A tyrosine on a helix, flanked by arginines and facing the nonpolar side chains of neighbouring strands, marks one surface of the chi subunit of DNA polymerase III from Acidihalobacter. That surface was the target for a helical minibinder of 65 residues. All structures and binding effects described here were computed, and none was measured.

Target sequence: MNEATATRVDFYLLPTAEPLARLQFACKLADKALASGRRLHVLTGDRSECEMLGRLLWTYGDISFRPHAITDAGNTDYPITLGCTADSLTGGSALLNLAPDVPDHYALFDQIAEIVDENPDIKIRGREHYRLYRSYGCDLQHHALGQTS

Starting binder: QLSEDDEEYLISLLNSLKQAQQQGSSDEEIERLISKFKFAIIFFADDEEKMREWYRRLREVLRRR

Predicted starting complex, target first:
Amino acid sequence: MNEATATRVDFYLLPTAEPLARLQFACKLADKALASGRRLHVLTGDRSECEMLGRLLWTYGDISFRPHAITDAGNTDYPITLGCTADSLTGGSALLNLAPDVPDHYALFDQIAEIVDENPDIKIRGREHYRLYRSYGCDLQHHALGQTS
Amino acid sequence: QLSEDDEEYLISLLNSLKQAQQQGSSDEEIERLISKFKFAIIFFADDEEKMREWYRRLREVLRRR
């Protein structure tokens, strides 16, 4: 039996409120996972967001047709999976949480990414997520993109 | 929206920074604590006055007088 290691959580702060910025950054994180051979599950807040991200994974940036599958369980051979149902999470990958809540099954993942932007609702929920992960004893890392000092 | 828990967190980071300085911890560890503290201020503080108060406290710790 391995001792439980704390889940690492990386918070990415985007200095913009542009409507697609979080999803476009999610594509960049998917690129990073593909390049490193790391599996990534993306949990979105609803079906509309899931479908939008699916379209962006096909088309956005220099890498088109990123191999992915839409499944709430994340249980496929595809390196990137997308879903909008937290109850079906099984682990076995990194998690990118775009949903409004921290999933109850967060501890199944050794690595979680959170993307927060300047949209007020996203920022408020991002703070709540940070507090929750902190209370859970997670290993919190931060990436303040475009910030001075 | 600095909660009581948020403020306790900020204080704990300042204390860790003071301890790291006193123990002669590596420059990397000291910078990590400073970075985490600055991030927490920016991420949690809703208003500029609160941000300035916490930055003042950070500067006092860094002066080490």

The tyrosine is target Y130, which shares its helix with K123, R127, R131 and R134, while the strands supply F11, L13, V116, H142, H143 and A144. In the starting model, the binder's second helix laid F39 against target L13, Y130 and H142, set F43 among F11, L13, V116, G126, R127 and Y130, and rested F44 on R127, Y130 and R131. Binder S35 hydrogen-bonded to target H142, and binder Y9 to target Y130. Binder D6 and D46 formed salt bridges with target R131 and R127, respectively. Each round edited the binder and compared the result with the reference, the best design up to then.

Round 1 combined F39Y and F44Q, and the pair was expected to hurt binding. Both binder phenylalanines had leaned on target Y130, and the variant could not be placed reliably on the target. A hydroxyl or an amide is costly to bury without a hydrogen-bond partner, so either edit might have been responsible.

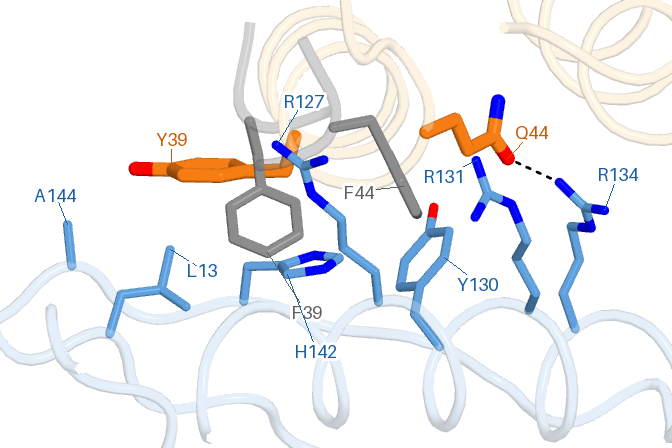
F39Y and F44Q near target L13, R127, Y130, R131 and H142, with old side chains in gray, new ones in orange and target residues in blue. The close-ups each come from a single predicted structure, whose polar contacts are dashed; some don't hold up in repeat predictions, and the text doesn't count them.

In round 2, Q1E with I42P was also expected to hurt. Binder Q1 had only brushed target R127 and R131, and I42 had no lasting contact, yet the binding mode became uncertain. Proline lacks the backbone NH that a helix needs and may have distorted the second helix, although its effect was not separated from that of Q1E.

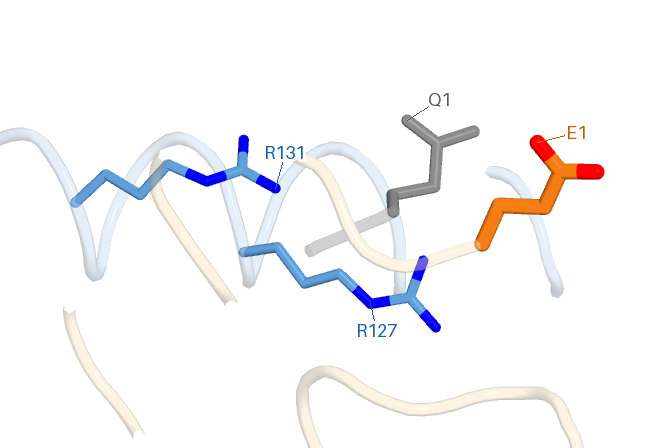
Q1E beside target R127 and R131.

Round 3 tested F44I alone, and the prediction was that it would hurt. The contacts with target R127, Y130 and R131 gave way to an unsettled model. Isoleucine is nonpolar too, which suggests that shape mattered: a flat ring can lie along arginine side chains in a way that a short, branched group cannot.

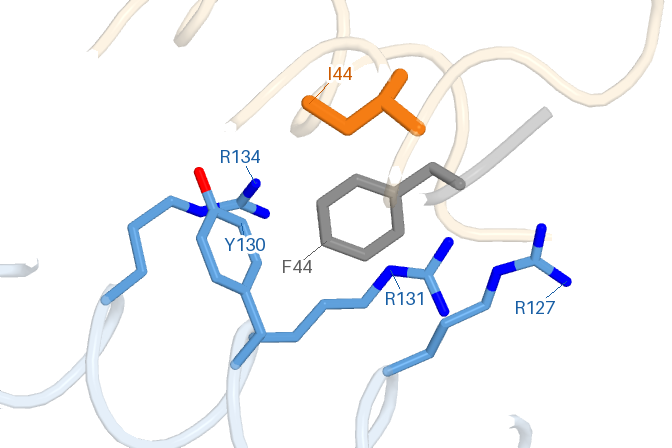
F44I with target R127, Y130, R131 and R134.

K38L and A45Q, in round 4, were expected to make little difference. Binder position 38 stayed clear of the target, and position 45 gave up a glancing contact with target R127. Binder S35 also lost its hydrogen bonds to target H142, apparently at little cost. Neither edit was kept.

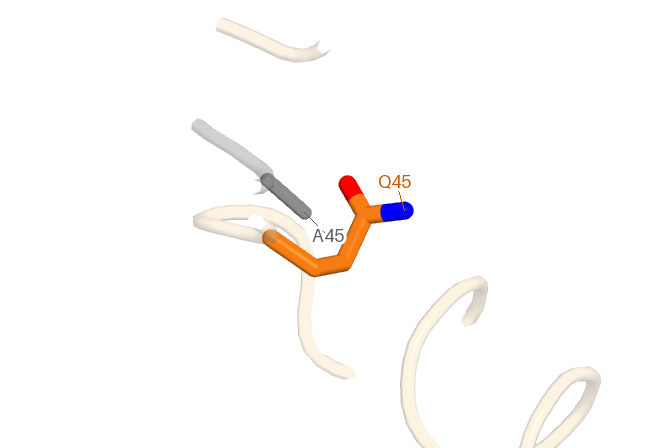
A45Q, with no target residue close enough to be drawn.

Round 5 introduced Q1Y, which was expected to hurt. The glutamine had scarcely reached target R127 and R131, but with tyrosine there was no dependable model of the complex. So faint a starting contact does not explain the result.

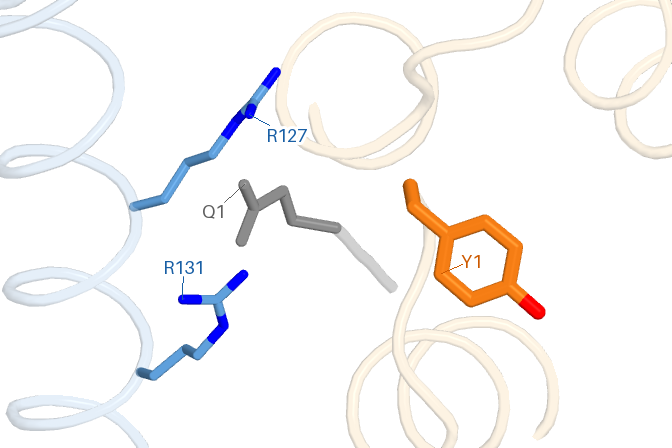
Q1Y next to target R127 and R131.

For K38D in round 6, the expected effect was neutral. Neither lysine nor aspartate held a contact with the target, so even a charge reversal was tolerated at this binder position. The starting design remained the reference.

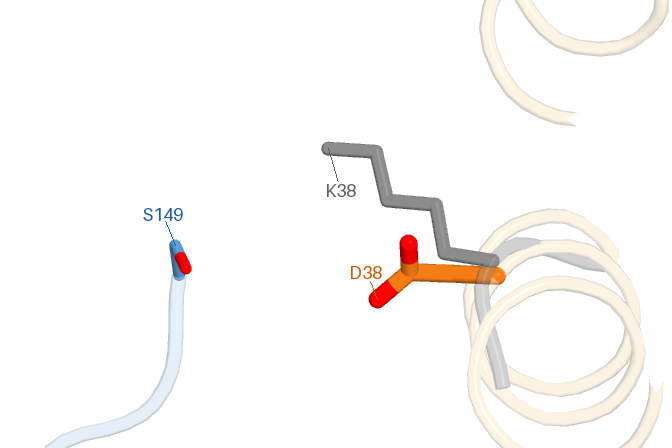
K38D with target S149.

Round 7 paired I42L with M51K, and together they were expected to help. Binder L42 came lightly against target L13, K123 and A144, whereas isoleucine had made no steady contact, and position 51 stayed off the target. Binder F39 gained packing on target H143 as S35 let go of H142. Leucine favors a helix more than isoleucine does and may have seated this one better, but a contribution from K51 could not be excluded. Both edits entered the reference.

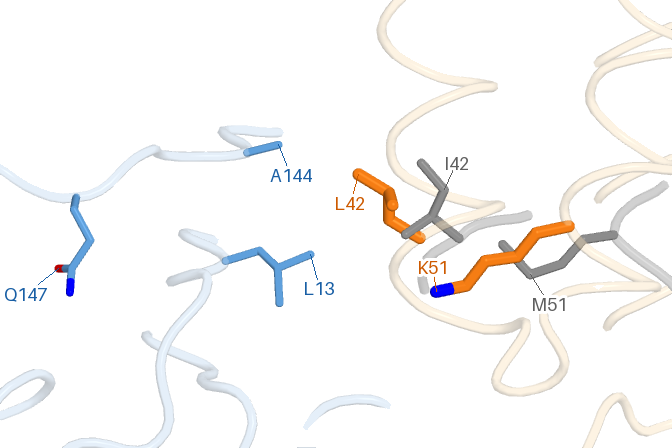
I42L and M51K, with target L13, A144 and Q147.

In round 8, D6E and F39Y were expected to hurt badly. Binder D6 had paired with target R131, and F39 by now lay among target F11, L13, Y130, H142, H143 and A144. The variant found no convincing placement. Both designs carrying Y39 had fared poorly, consistent with a pocket that has no room for a hydroxyl, but the longer acid at position 6 could also have disturbed the salt bridge.

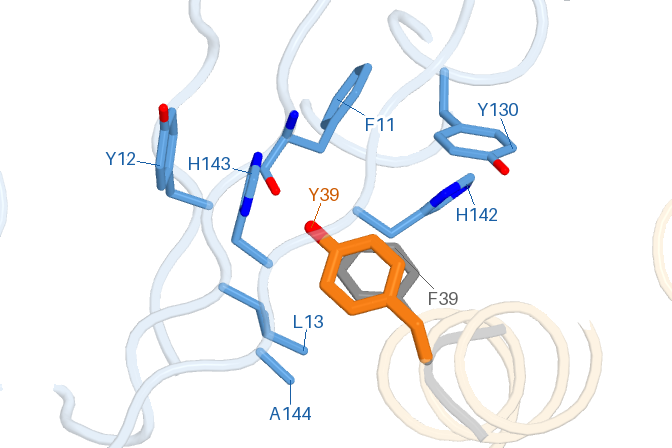
F39Y, with the variant laid onto the earlier design's pose, among target F11, L13, Y130, H142, H143 and A144.

Round 9 brought Y9E and K36S, which were expected neither to help nor to hurt. Binder E9 kept the tyrosine's hydrogen bond to target Y130 and its packing on Y130 and R134, and added a salt bridge to R134. Binder S36 still touched target H142 and now hydrogen-bonded to it. Exposed polar groups must give up water to pair, which may be why the new bonds brought no net gain. The reference was unchanged.

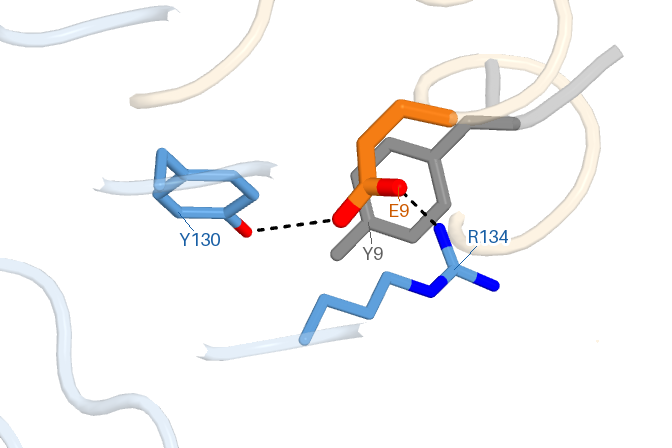
Y9E against target Y130 and R134.

Y9F and D46N followed in round 10 and were expected to hurt. Binder F9 still packed on target Y130 and R134 but had no hydroxyl to bond with Y130. At binder position 46, the salt bridge to target R127 became a hydrogen bond from a neutral amide. Each edit removed or weakened a polar link, and their shares in the decline could not be separated.

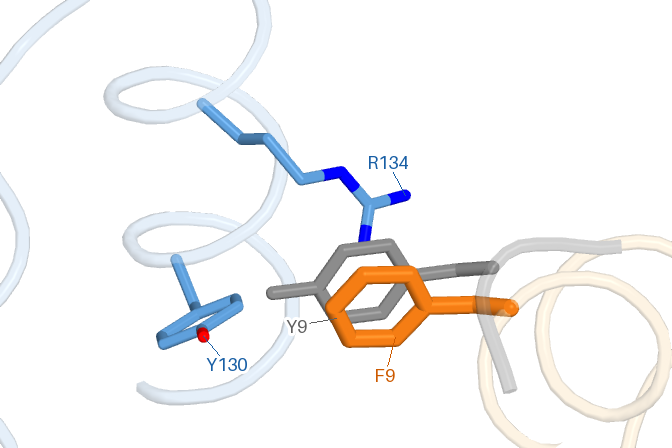
Y9F against target Y130 and R134.

Round 11 made the edits D6W and F39I, a combination expected to hurt severely. The complex could no longer be modelled with confidence. Tryptophan cannot replace the charge that paired with target R131, and isoleucine probably could not span the space from target F11 to H142 as the ring had. Either loss might have sufficed.

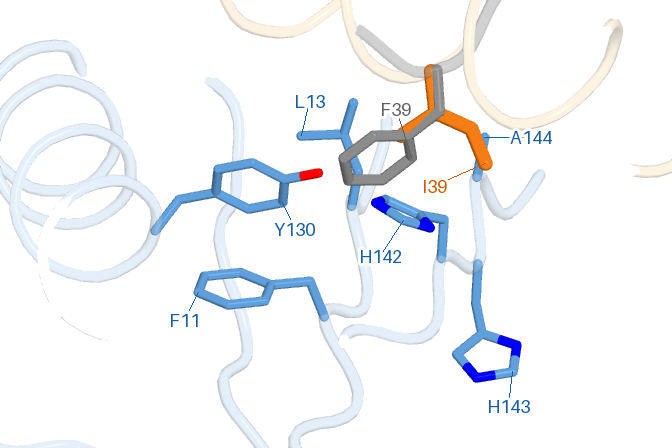
F39I, with the variant laid onto the earlier design's pose, among target F11, L13, Y130, H142, H143 and A144.

The single edit of round 12, F43L, was expected to help greatly. The binder's phenylalanine had reached target F11, V116 and G126. Leucine gave these up and touched L13, while keeping the packing on R127 and Y130 and the backbone hydrogen bond to R127. The ring may have been too bulky, with the smaller side chain allowing the helix to settle. The gain came even though binder K51 now lay near the like charge of target K123, and L43 was carried forward.

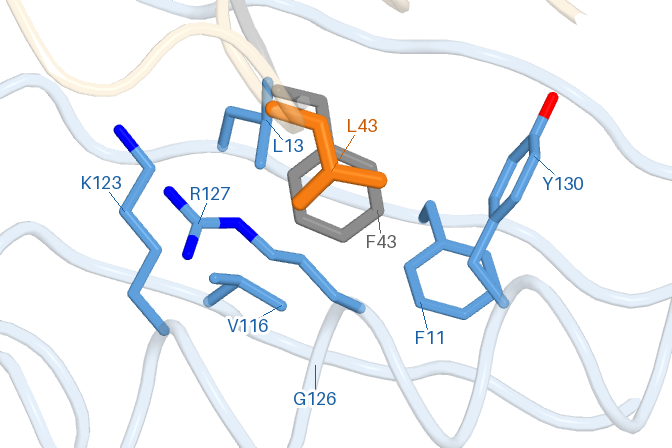
F43L among target F11, L13, V116, K123, G126, R127 and Y130.

In round 13 came S35N and Y55F, which were expected to help. Binder S35 was no longer holding the target, whereas the longer asparagine hydrogen-bonded to the backbone of target H142. Position 55 had no steady contact with either ring, and binder L42 lost a contact with target Q147. An amide suits the edge of a strand, making N35 the likelier, though unproven, source of the gain. This variant became the reference.

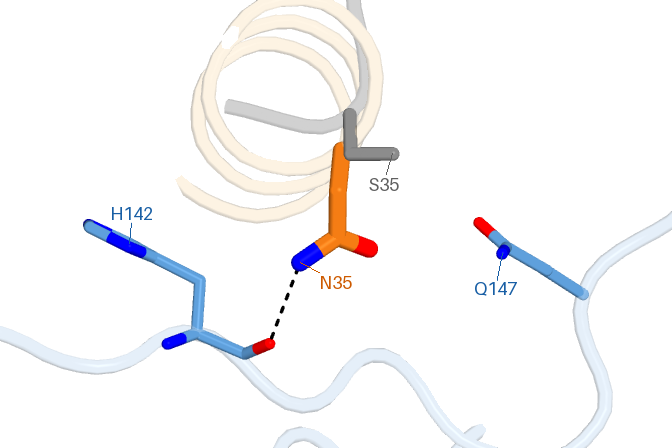
S35N near target H142 and Q147.

Round 14 joined N35Q to F39D, and the pair was expected to hurt a great deal. No trustworthy binding mode remained. Aspartate put a small, charged group where the binder's ring had packed on target F11, L13 and Y130, and burying such a charge is usually expensive. Glutamine may also have forfeited the bond to the backbone of target H142.

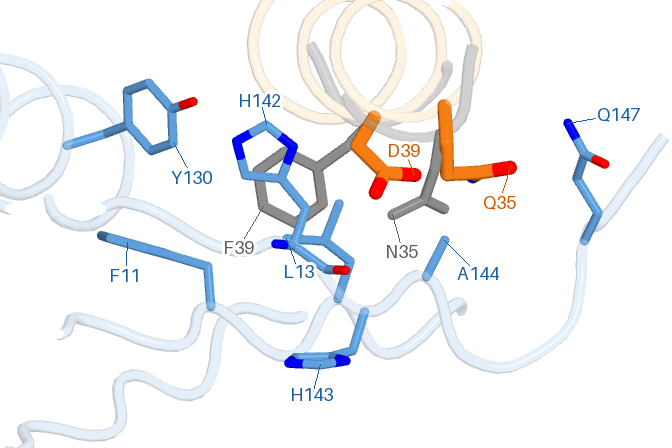
F39D and N35Q with target F11, L13, Y130, H142, H143 and A144.

With L42N and A45Y in round 15, the design was expected to be hurt substantially. Binder N42 kept a backbone hydrogen bond to target K123 but lost the leucine's packing on L13, and Y45 made a new backbone bond to K123. Binder F44 gained a backbone bond to target R127 while losing its packing on R127 and R131. Binder D46 picked up a salt bridge with target K123 but came near the like charge of E118. The interface seemed to have shifted, trading nonpolar packing for polar contacts that did not make up for it.

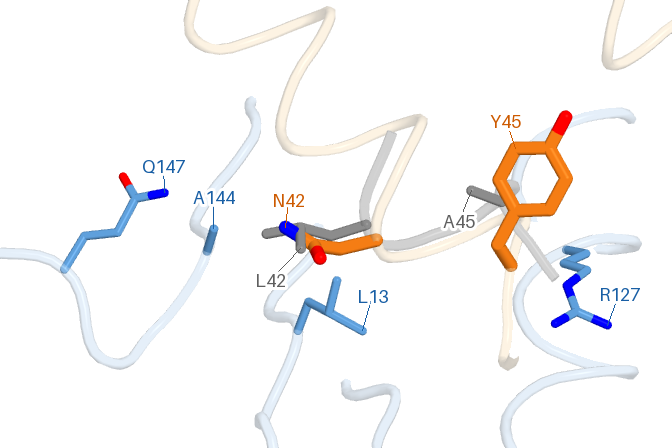
L42N and A45Y with target L13, R127, A144 and Q147.

Round 16 tried K36E and A45V, and these were expected to help. Binder position 36 packed on target H142 both before and after, and position 45 remained out of contact, so the contacts offered no explanation. Replacing a positive charge with a negative one might suit this arginine-rich surface, but the edits were not tested apart. Both were adopted into the reference.

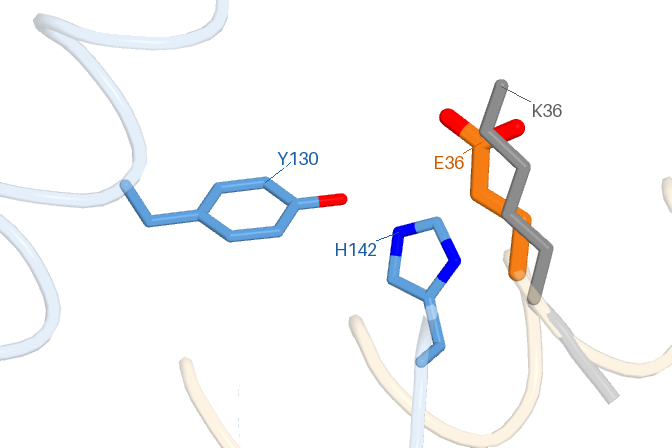
K36E near target Y130 and H142.

In round 17, N35Q with L43Y was expected to hurt considerably. Binder Q35 only grazed target H142, without the asparagine's hydrogen bond. Binder Y43 reached target L13, V116 and G126 and bonded to the backbone of G126 and R127, but it left Y130. Meanwhile binder F39 lost target A144, and L42 lost both L13 and its bond to K123. As with phenylalanine at position 43, a large ring may have propped its neighbours away from the target, although N35Q could share the blame.

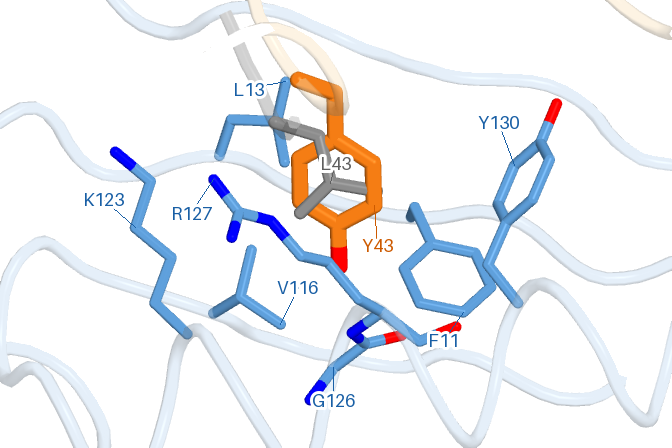
L43Y among target F11, L13, V116, K123, G126, R127 and Y130.

The best design was therefore that of round 16, carrying S35N, K36E, I42L, F43L, A45V, M51K and Y55F. It was predicted to bind far better than the start, with a confidently modelled interface in which binder L42 also touched target Q147 and binder F55 rested on target S149.

Final binder: QLSEDDEEYLISLLNSLKQAQQQGSSDEEIERLINEFKFAILLFVDDEEKKREWFRRLREVLRRR

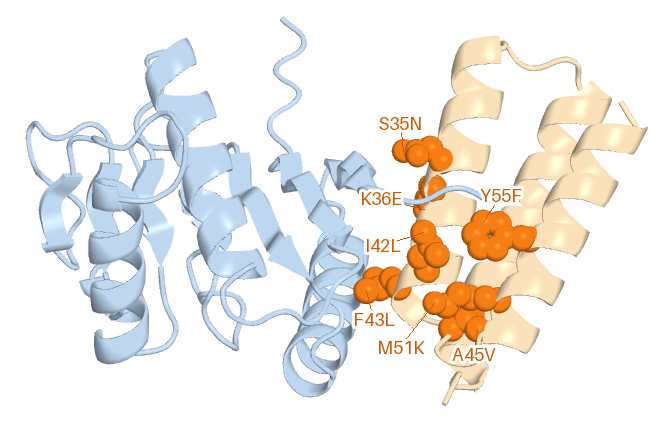
The whole final complex, with the target in pale blue, the binder in pale orange and side chains that differ from the start as orange spheres.

For this target, the predictions favored a helix with nonpolar side chains of well-matched size around target Y130. They favored phenylalanine at binder position 39, between Y130 and the strands, and at 44, along target R127 and R131. Leucine was preferred at 42, near target L13, and above all at 43, where it clearly outdid phenylalanine. Around this core, the better designs kept aspartates at binder positions 6 and 46 for target R131 and R127, a side chain at 9 able to hydrogen-bond to Y130, and asparagine at 35 for the backbone of H142, though this evidence came from paired edits. Position 38 was permissive. The predictions argued against isoleucine at 44 and tyrosine at 1 and, less directly, against replacing F39, putting proline or asparagine at 42, or returning a large ring to 43. Extra polar contacts were not favored when they came at the expense of the central packing.